# Editing an antibody Fv against an IS3/IS911 family transposase

The binder covered a surface of a bacterial IS3/IS911 family transposase made up of an extended, basic stretch near the N-terminus, two short helices and the turn between them.

Target sequence: MGEAKRKTYAAAFKAKVALEAIRGVKTVNEIGQEHGVHPVQVGQWKKEILEHAGTLFETKRGRETCG

Starting Fv: VH: EVQLVESGGGVVQPGGSLRLSCAASGFTFSDHDMHWVRQAPGKGLEWVSVILVPEGSTYYADSVKGRFSISRDDSKNSLYLQMNSLRTEDTALYYCAKEAGDGYYPSGDTFNVLDVWGQGTTVTVSS VL: QSVLTQPPSASGTPGQRVTISCSGSSSDVGDPRANWYQQLPGTAPKLLIYSNSNRPSGVPDRFSGSKSGTSASLAISGLQSEDEADYYCAAADVDGYNVFGGGTKLTVL

This is the structural model for those sequences.
Amino acid sequence: MGEAKRKTYAAAFKAKVALEAIRGVKTVNEIGQEHGVHPVQVGQWKKEILEHAGTLFETKRGRETCG
Amino acid sequence: EVQLVESGGGVVQPGGSLRLSCAASGFTFSDHDMHWVRQAPGKGLEWVSVILVPEGSTYYADSVKGRFSISRDDSKNSLYLQMNSLRTEDTALYYCAKEAGDGYYPSGDTFNVLDVWGQGTTVTVSS
Amino acid sequence: QSVLTQPPSASGTPGQRVTISCSGSSSDVGDPRANWYQQLPGTAPKLLIYSNSNRPSGVPDRFSGSKSGTSASLAISGLQSEDEADYYCAAADVDGYNVFGGGTKLTVL
């Protein structure tokens, strides 16, 4: 008997799962089993956070328009 | 009774394209994640791609990412692999494989478990 | 590149027990939970063991699997001539991609 059916994943849920994978306490398979998410998806979300983490700290350059 | 039959292999020059098909029967095709796995002559098995149900998300080995596209048509019980920009290292026997378990109600013990395989279709990329 | 290491060959005589190892580096393998496939000469692979030790319906109980740390083992007891085949372990890498070991050619002497 599997987990409850998954349709789409909220952004916060994907982030939580990806951060669990980054911590490295549990494997991608263990995380997938616990959350009912295929390990390839867990791995992809981990990769996406790692590849784009820097964008959170980028500053805008140039003028902002005041309206 | 559960059966997967691949077709569409052939001989092609580097840079060419081929489309592989896999006809499924004997099980509810739409309930299962489906995989492609290849085996170069005299070599071991190499995972290529998976398409997940129900959402249809696709994932690829790095060696084929950007060149291959997996798809499915549940109304025809068929899985496909579109192969573009083929290279000599893509020469292999290509297997269609069914993941065990129900993709809608997954069990952790069945992720990536390939319980039914076809006999494969041969792709040869040579100049 | 395979992240799972198997011996390239193994051998035994009829009636004996043979084991085939499958080991991964903890830095390259996300989960050593192994699946095992048998490939008879000229045929497609067949699932033999999944999730380290589970045997699917139709696989004789003389095939068994186990795990110790990051290593998995396939054991074949009561070796028979029809067991001569290539054997592959598979597991997920650290990114969740399915990976196969290099395969072990089993010869029955």
């Amino acid at each position: 008997m599997g987990e409850a059916k998954r349709k789409t994943y909220a952004a916060a849920f994907k982030a939580k799962v990806a951060l669990e994978a980054i911590r490295g306490v549990k494997t991608v398979n263990e995380i997938g089993q616990e959350h009912g998410v295929h390990p390839v998806q867990v791995g992809q979300w981990k990769k996406e956070i790692l590849e784009h983490a820097g964008t959170l700290f980028e500053t805008k350059r140039g003028r902002e328009t005041c309206g | 009774e559960v059966q997967l039959v691949e077709s569409g292999g052939g001989v092609v020059q580097p840079g060419g394209s081929l489309r592989l098909s896999c006809a499924a029967s004997g099980f509810t095709f739409s309930d299962h994640d489906m995989h492609w796995v290849r085996q170069a002559p005299g070599k071991g098995l190499e995972w290529v791609s998976v398409i997940l149900v129900p959402e249809g998300s696709t994932y690829y080995a790095d060696s084929v990412k950007g060149r291959f596209s997996i798809s499915r048509d549940d109304s025809k019980n068929s899985l496909y692999l579109q192969m573009n920009s083929l290279r000599t290292e893509d020469t292999a026997l290509y297997y269609c494989a069914k993941e065990a378990g129900d993709g809608y109600y997954p069990s952790g013990d069945t992720f990536n478990v390939l319980d039914v395989w076809g006999q494969g279709t041969t792709v040869t990329v040579s100049s | 590149q395979s992240v799972l290491t198997q011996p390239p060959s193994a051998s035994g005589t009829p009636g004996q027990r043979v084991t085939i190892s499958c080991s991964g580096s903890s830095s390259d393998v996300g989960d050593p939970r192994a699946n095992w496939y048998q490939q008879l000469p000229g045929t497609a692979p067949k699932l033999l063991i999944y999730s380290n030790s589970n045997r699917p319906s139709g696989v004789p109980d003389r095939f068994s699997g186990s795990k110790s740390g990051t290593s998995a083992s396939l054991a074949i007891s009561g070796l028979q001539s029809e067991d001569e085949a290539d054997y592959y372990c598979a597991a997920a890498d650290v990114d969740g991609y399915n990976v196969f070991g290099g395969g072990t050619k089993l010869t029955v002497l």

Nothing was measured: all structures were predicted, and every statement about binding was inferred from them. Binder residues are marked HC (heavy chain) or LC (light chain) and numbered sequentially along each chain; unmarked residues belong to the target. Each candidate was built on the best design so far, the parent, and compared with it.

## HC Pro54Lys and HC Gly108Asp

HC Pro54, in CDR-H2, grazed Arg6, and HC Gly108, in CDR-H3, grazed Gln33. Set against the parent, the candidate was predicted to bind far worse and was discarded. It could not be placed reliably on the target. A lysine may have been repelled by the basic stretch from Lys5 to Lys7, though the aspartate could also have been responsible.

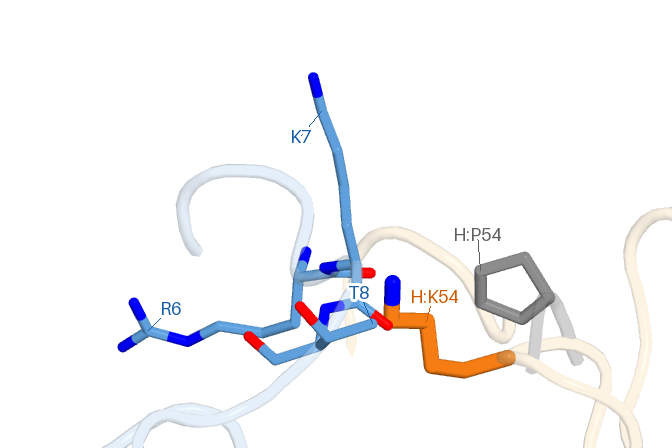
HC Pro54Lys is laid onto the parent's pose near Arg6, Lys7 and Thr8, with the old side chain gray, the new one orange and target residues blue. Only one of the repeated predictions is pictured each time, with dashes for its possible hydrogen bonds; the description keeps to bonds found in a majority of the models.

## HC Tyr105His and HC Gly108Ser

In CDR-H3, HC Tyr105 rested against Lys5, while HC Gly108 lightly touched Gln33. The edits were neutral for predicted binding, and the parent was retained. The histidine only brushed Glu3, and the serine remained marginal at Gln33, suggesting that the tyrosine's contact contributed little.

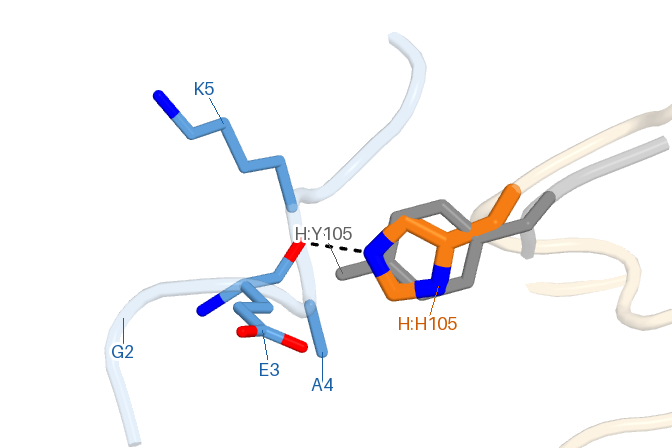
HC Tyr105His is shown with Glu3, Ala4 and Lys5.

## HC Pro54Asp and LC Pro32Tyr

HC Pro54 had only its slight contact with Arg6, and LC Pro32, in CDR-L1, had no stable contact. Predicted binding improved, and this candidate became the parent. The aspartate packed against Lys7 and Tyr9 and hydrogen-bonded to Tyr9. The tyrosine stayed clear of the target, although neighbouring LC Arg33 gained packing against Gln33. A short acidic side chain plausibly suited the basic stretch, but its effect was not isolated.

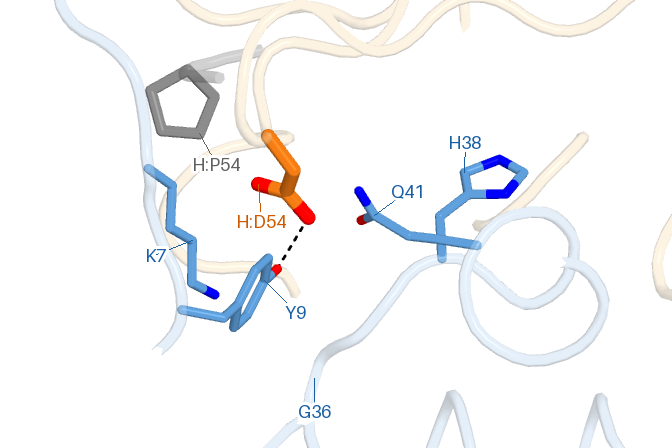
HC Pro54Asp is shown near Lys7, Tyr9 and His38, with the old binder laid onto the new pose.

## HC Asp54Tyr and LC Asp31His

HC Asp54 engaged Lys7 and Tyr9; LC Asp31 lay against Asn29, close to the like charge of Glu30. Computed binding moved sharply downward, so neither edit was kept. The tyrosine contacted Lys7, Thr8, Tyr9, Gln41 and Trp45 and hydrogen-bonded to Lys14. The histidine had no lasting contact, and LC Tyr32 now met Asn29. The broader contacts did not explain the decline; losing two negative charges against a basic target may have mattered more.

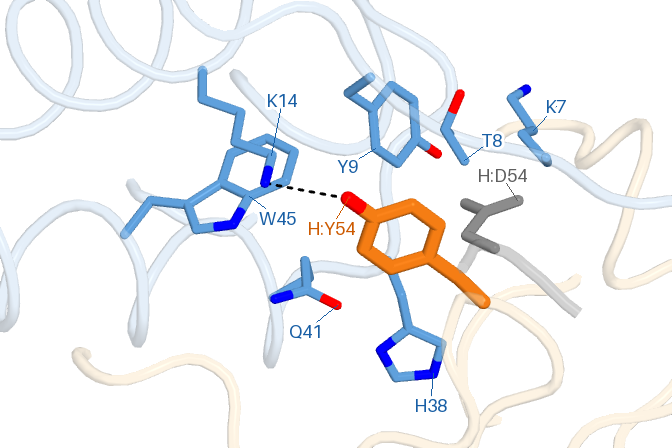
HC Asp54Tyr is shown with Lys7, Tyr9, Lys14, Gln41 and Trp45.

## LC Asp31Gln and LC Arg33Pro

LC Asp31 touched Asn29, and LC Arg33 both packed against and hydrogen-bonded to Gln33. The edits greatly lowered predicted affinity, and the parent stood. No dependable complex emerged. Proline could not supply arginine's side-chain hydrogen bond and may have distorted CDR-L1, outweighing any relief of repulsion from Glu30.

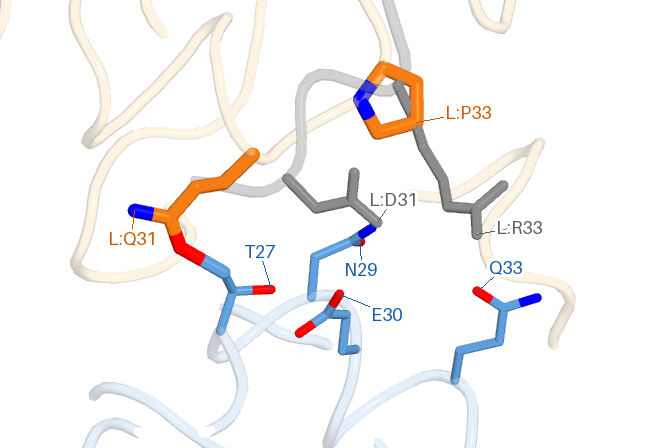
LC Asp31Gln and LC Arg33Pro are shown with Thr27, Asn29, Glu30 and Gln33.

## HC Glu55Ile and HC Asn112Glu

In this parent, HC Glu55 paired its backbone with that of Lys7, packed against Thr8 and Tyr9, hydrogen-bonded to the Tyr9 backbone and formed a salt bridge with Lys14. HC Asn112 skimmed His38. The candidate behaved in the predictions as a severely compromised binder and was dropped. Its position on the target was uncertain. Isoleucine cannot form the salt bridge, a likely cause, although the new glutamate may have contributed.

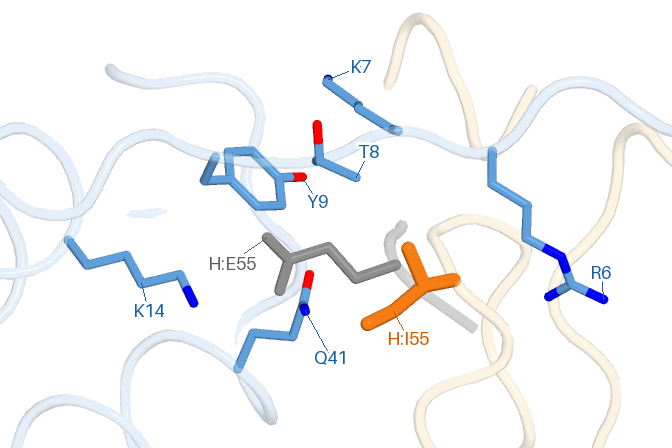
HC Glu55Ile is shown with Lys7, Thr8, Tyr9 and Lys14.

## HC Glu99Ser and LC Gly96His

HC Glu99, in CDR-H3, hydrogen-bonded to His38, and LC Gly96, in CDR-L3, lay just within reach of Val28, Pro39 and Val40. Modelled binding was far inferior to that of the parent, which was kept. No binding mode was well supported. Serine was probably too short to reach His38, and histidine may have crowded the space left by glycine.

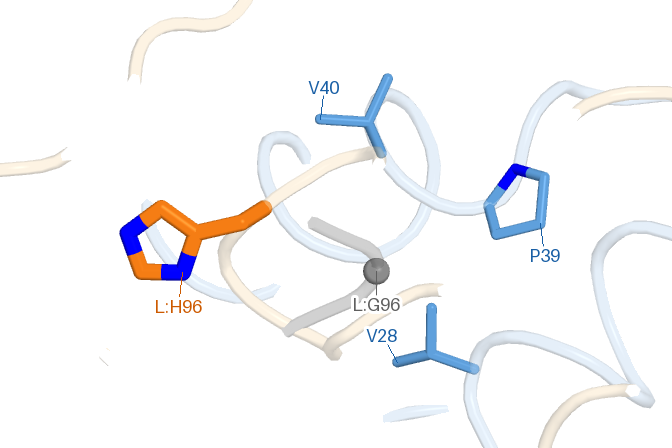
LC Gly96His is laid onto the parent's pose beside Val28, Pro39 and Val40.

## HC Phe111Thr and LC Gly96Leu

HC Phe111, in CDR-H3, lay across Gln33 and the segment from Gly36 to Pro39, while LC Gly96 bordered Val28, Pro39 and Val40. The edits strongly disfavored predicted binding and were rejected. Again the complex could not be modelled with confidence. Threonine removed a broad aromatic surface, and leucine, like histidine before it, may have been too bulky.

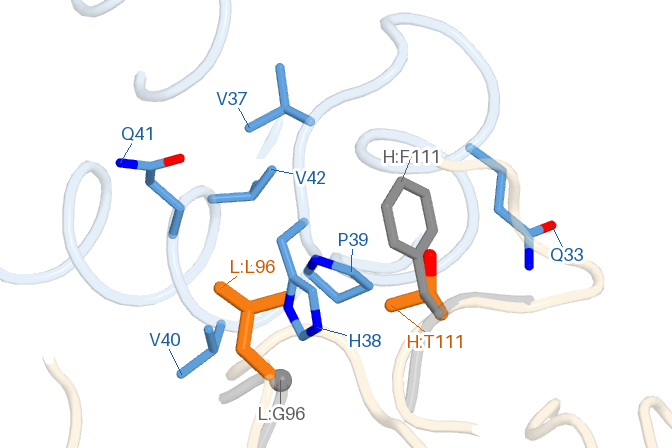
HC Phe111Thr and LC Gly96Leu are laid onto the parent's pose near Gln33 and Val37 to Val40.

## HC Tyr59Trp and LC Asp95Glu

HC Tyr59, in CDR-H2, covered Val40, Gln41 and Gln44. LC Asp95, in CDR-L3, lightly touched Val28, Pro39, Val40, Gly43 and Lys47. Predicted binding deteriorated, leaving the parent in place. Tryptophan retained only Val40, the glutamate no longer reached Val40 or Lys47, and LC Arg33 lost its packing against Gln33. New contacts from HC Val53 to Lys7 and from HC Asp54 to His38 and Gln41 did not compensate. The larger ring may have fitted the helix face less well.

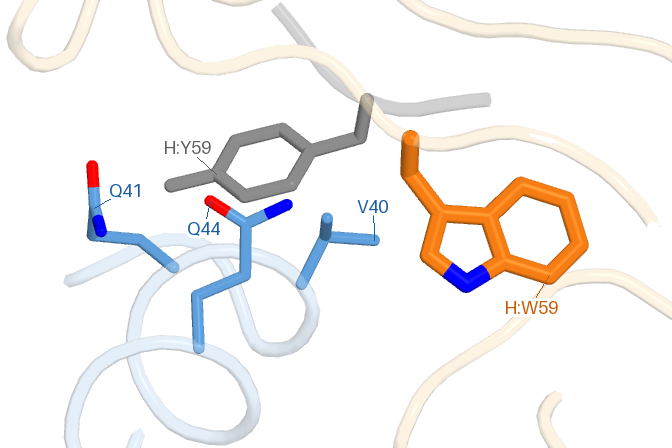
HC Tyr59Trp is shown with Val40, Gln41 and Gln44.

## HC Val53Thr and LC Gly30Ser

HC Val53 brushed Lys5 and Arg6, and LC Gly30 brushed Thr27. Computed binding showed no clear movement, and the edits were not carried forward. The threonine's backbone hydrogen-bonded to Arg6, and the serine bonded to Thr27 and the Asn29 backbone. LC Asp31 gained contact with Thr27, while LC Arg33 lost packing against Gln33. The new bonds may merely have replaced bonds to water.

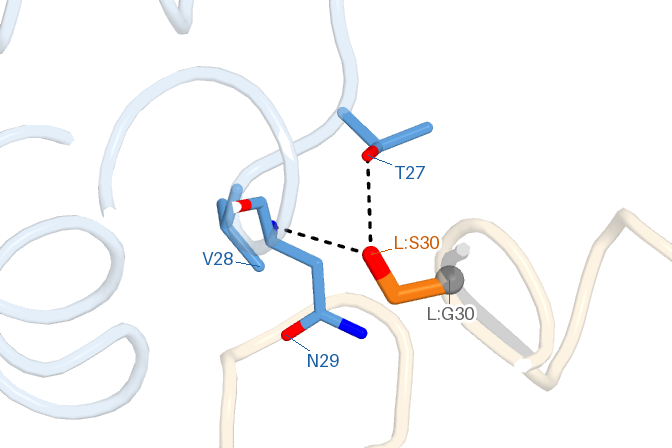
LC Gly30Ser is shown with Thr27, Val28 and Asn29.

## HC Asp54Glu and HC Glu55Ile

These adjacent acids held Lys7 to Tyr9, with HC Glu55 also paired with Lys14. The edits reduced predicted affinity drastically and were set aside. No reliable placement was found. Both candidates carrying HC Glu55Ile thus fared badly, which pointed to the lost glutamate, although lengthening HC Asp54 may have added to the cost.

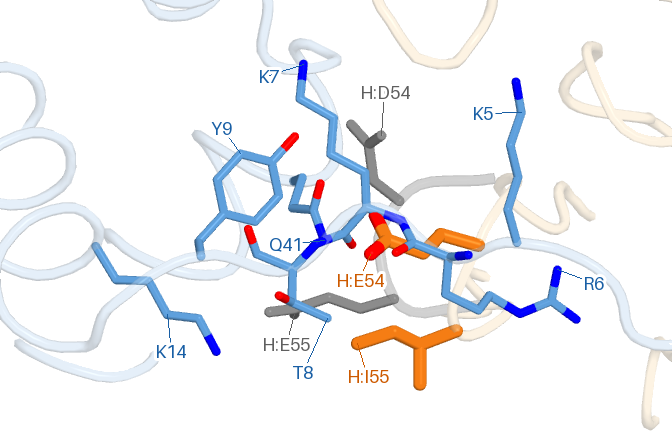
HC Asp54Glu and HC Glu55Ile are laid onto the parent's pose near Lys7, Tyr9 and Lys14.

## HC Ser57Phe and HC Tyr59Asn

HC Ser57 hydrogen-bonded to Gln41, beside HC Tyr59 on Val40, Gln41 and Gln44. The candidate was modelled as a weaker binder and was not adopted. Phenylalanine took over the tyrosine's contacts, while asparagine touched only Val40. Moving the ring preserved coverage but sacrificed the serine's hydrogen bond, which this glutamine-rich face may have preferred.

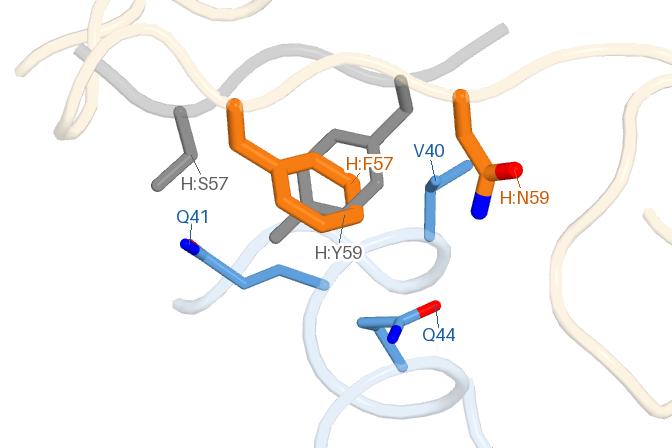
HC Ser57Phe and HC Tyr59Asn are shown with Val40, Gln41 and Gln44.

## HC Gly56Ile and LC Tyr97Leu

HC Gly56 grazed Arg6, and LC Tyr97, in CDR-L3, packed against Val40. Predicted binding was inferior, so the parent remained. Isoleucine found no stable partner, and leucine scarcely reached Val40. Reduced cover of that valine, or strain from replacing a loop glycine, could have explained the decline.

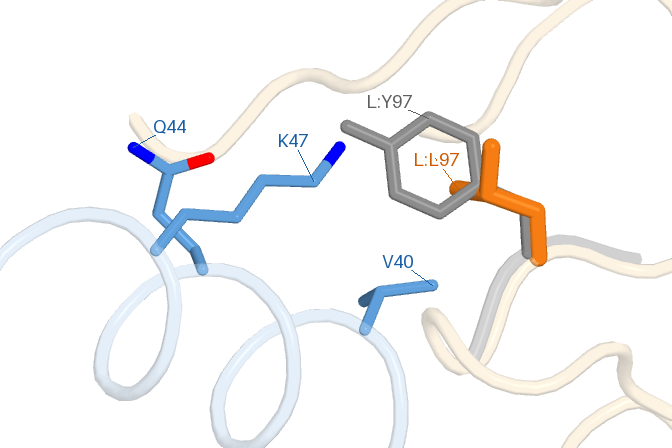
LC Tyr97Leu is shown with Val40, Gln44 and Lys47.

## HC Ser107Pro and HC Phe111Tyr

HC Ser107 made no consistent contact, whereas HC Phe111 covered Gln33 and Gly36 to Pro39. The edits favored predicted binding and formed the new parent. Tyrosine kept the packing from Val37 to Pro39 and added hydrogen bonds to the backbones of Gly36 and Val37. HC Asp54 gained a bond to the Lys7 backbone, while HC Tyr104 left Lys5 and HC Pro106 left Gly36. The hydroxyl probably satisfied exposed backbone groups in the turn, though the proline, itself out of contact, may have helped by stiffening CDR-H3.

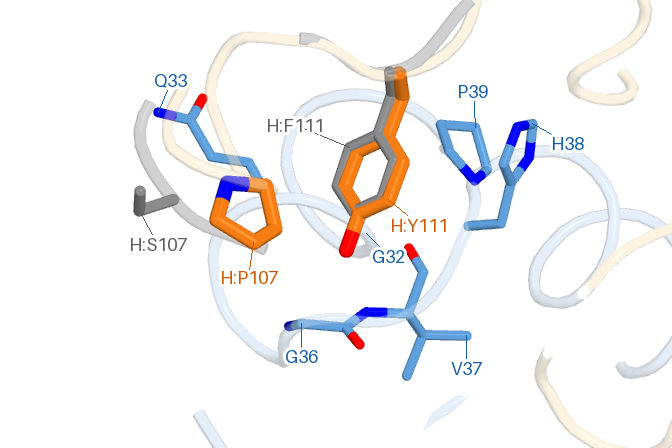
HC Ser107Pro and HC Phe111Tyr are shown with Gln33 and Gly36 to Pro39.

## LC Gly30Arg and LC Tyr32Leu

LC Gly30 lightly touched Thr27 and Asn29, and LC Tyr32 grazed Asn29. Modelled binding improved over the parent, and both edits were kept. Arginine packed against Thr27 and hydrogen-bonded to the backbones of Gly24 and Val25; leucine made no stable contact. LC Asp31 gained hydrogen bonds to Thr27 and Asn29, although LC Asp95 lost its packing and salt bridge with Lys47, and HC Lys65 approached that like charge. Arginine's reach, which serine lacked, offered a plausible explanation, but the edits were not separated.

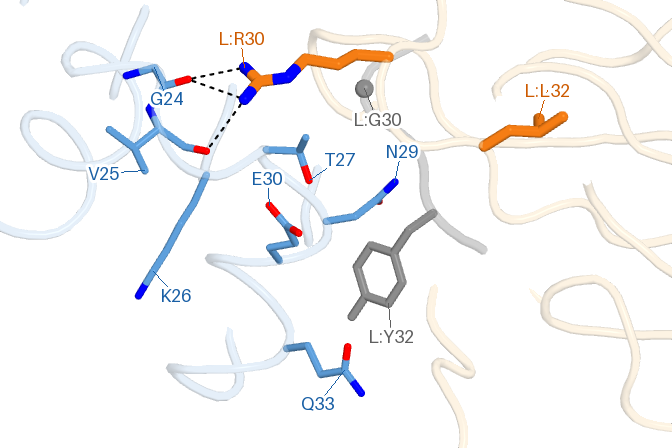
LC Gly30Arg and LC Tyr32Leu are shown with Gly24, Val25, Thr27 and Asn29.

## The resulting design

The best design overall carried HC Pro54Asp, HC Ser107Pro, HC Phe111Tyr, LC Gly30Arg and LC Pro32Leu. It was predicted to bind far better than the starting Fv, with a confidently modelled interface.

Final Fv: VH: EVQLVESGGGVVQPGGSLRLSCAASGFTFSDHDMHWVRQAPGKGLEWVSVILVDEGSTYYADSVKGRFSISRDDSKNSLYLQMNSLRTEDTALYYCAKEAGDGYYPPGDTYNVLDVWGQGTTVTVSS VL: QSVLTQPPSASGTPGQRVTISCSGSSSDVRDLRANWYQQLPGTAPKLLIYSNSNRPSGVPDRFSGSKSGTSASLAISGLQSEDEADYYCAAADVDGYNVFGGGTKLTVL

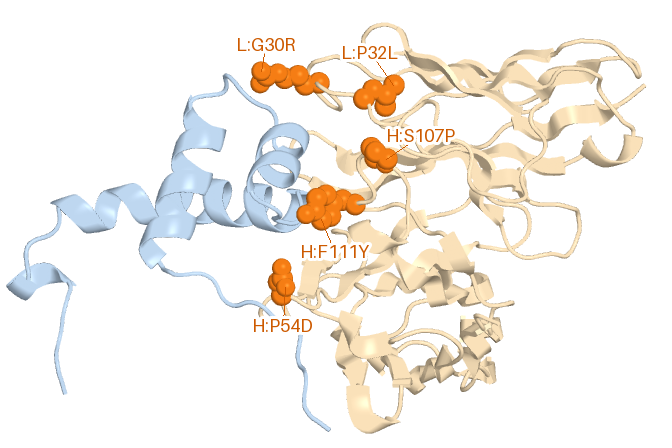
The final complex is shown with the target pale blue, the binder pale orange and side chains differing from the start as orange spheres.

## What the target wants from a binder

Because edits came in pairs, preferences at single positions remained inferences. Along Lys7 to Tyr9 and at Lys14, the predictions favored acidic partners: HC Asp54 and HC Glu55. Around His38, they favored the hydrogen bond from HC Glu99 and an aromatic ring at HC 111, preferably tyrosine, able to bond to the target's backbone. The face bearing Val40, Gln41 and Gln44 suited small, polar HC Ser57 with HC Tyr59 and LC Tyr97. From Gly24 to Gln33, the favored partners were the long hydrogen-bond donors LC Arg30 and LC Arg33, with LC Asp31 between them.

The predictions argued against removing these acids, placing lysine beside the basic N-terminal stretch, adding bulk at LC Gly96 or HC Gly56, putting proline at LC 33, and shrinking the interface aromatics at HC 59, HC 111 or LC 97. Additional contacts alone did not guarantee better predicted binding.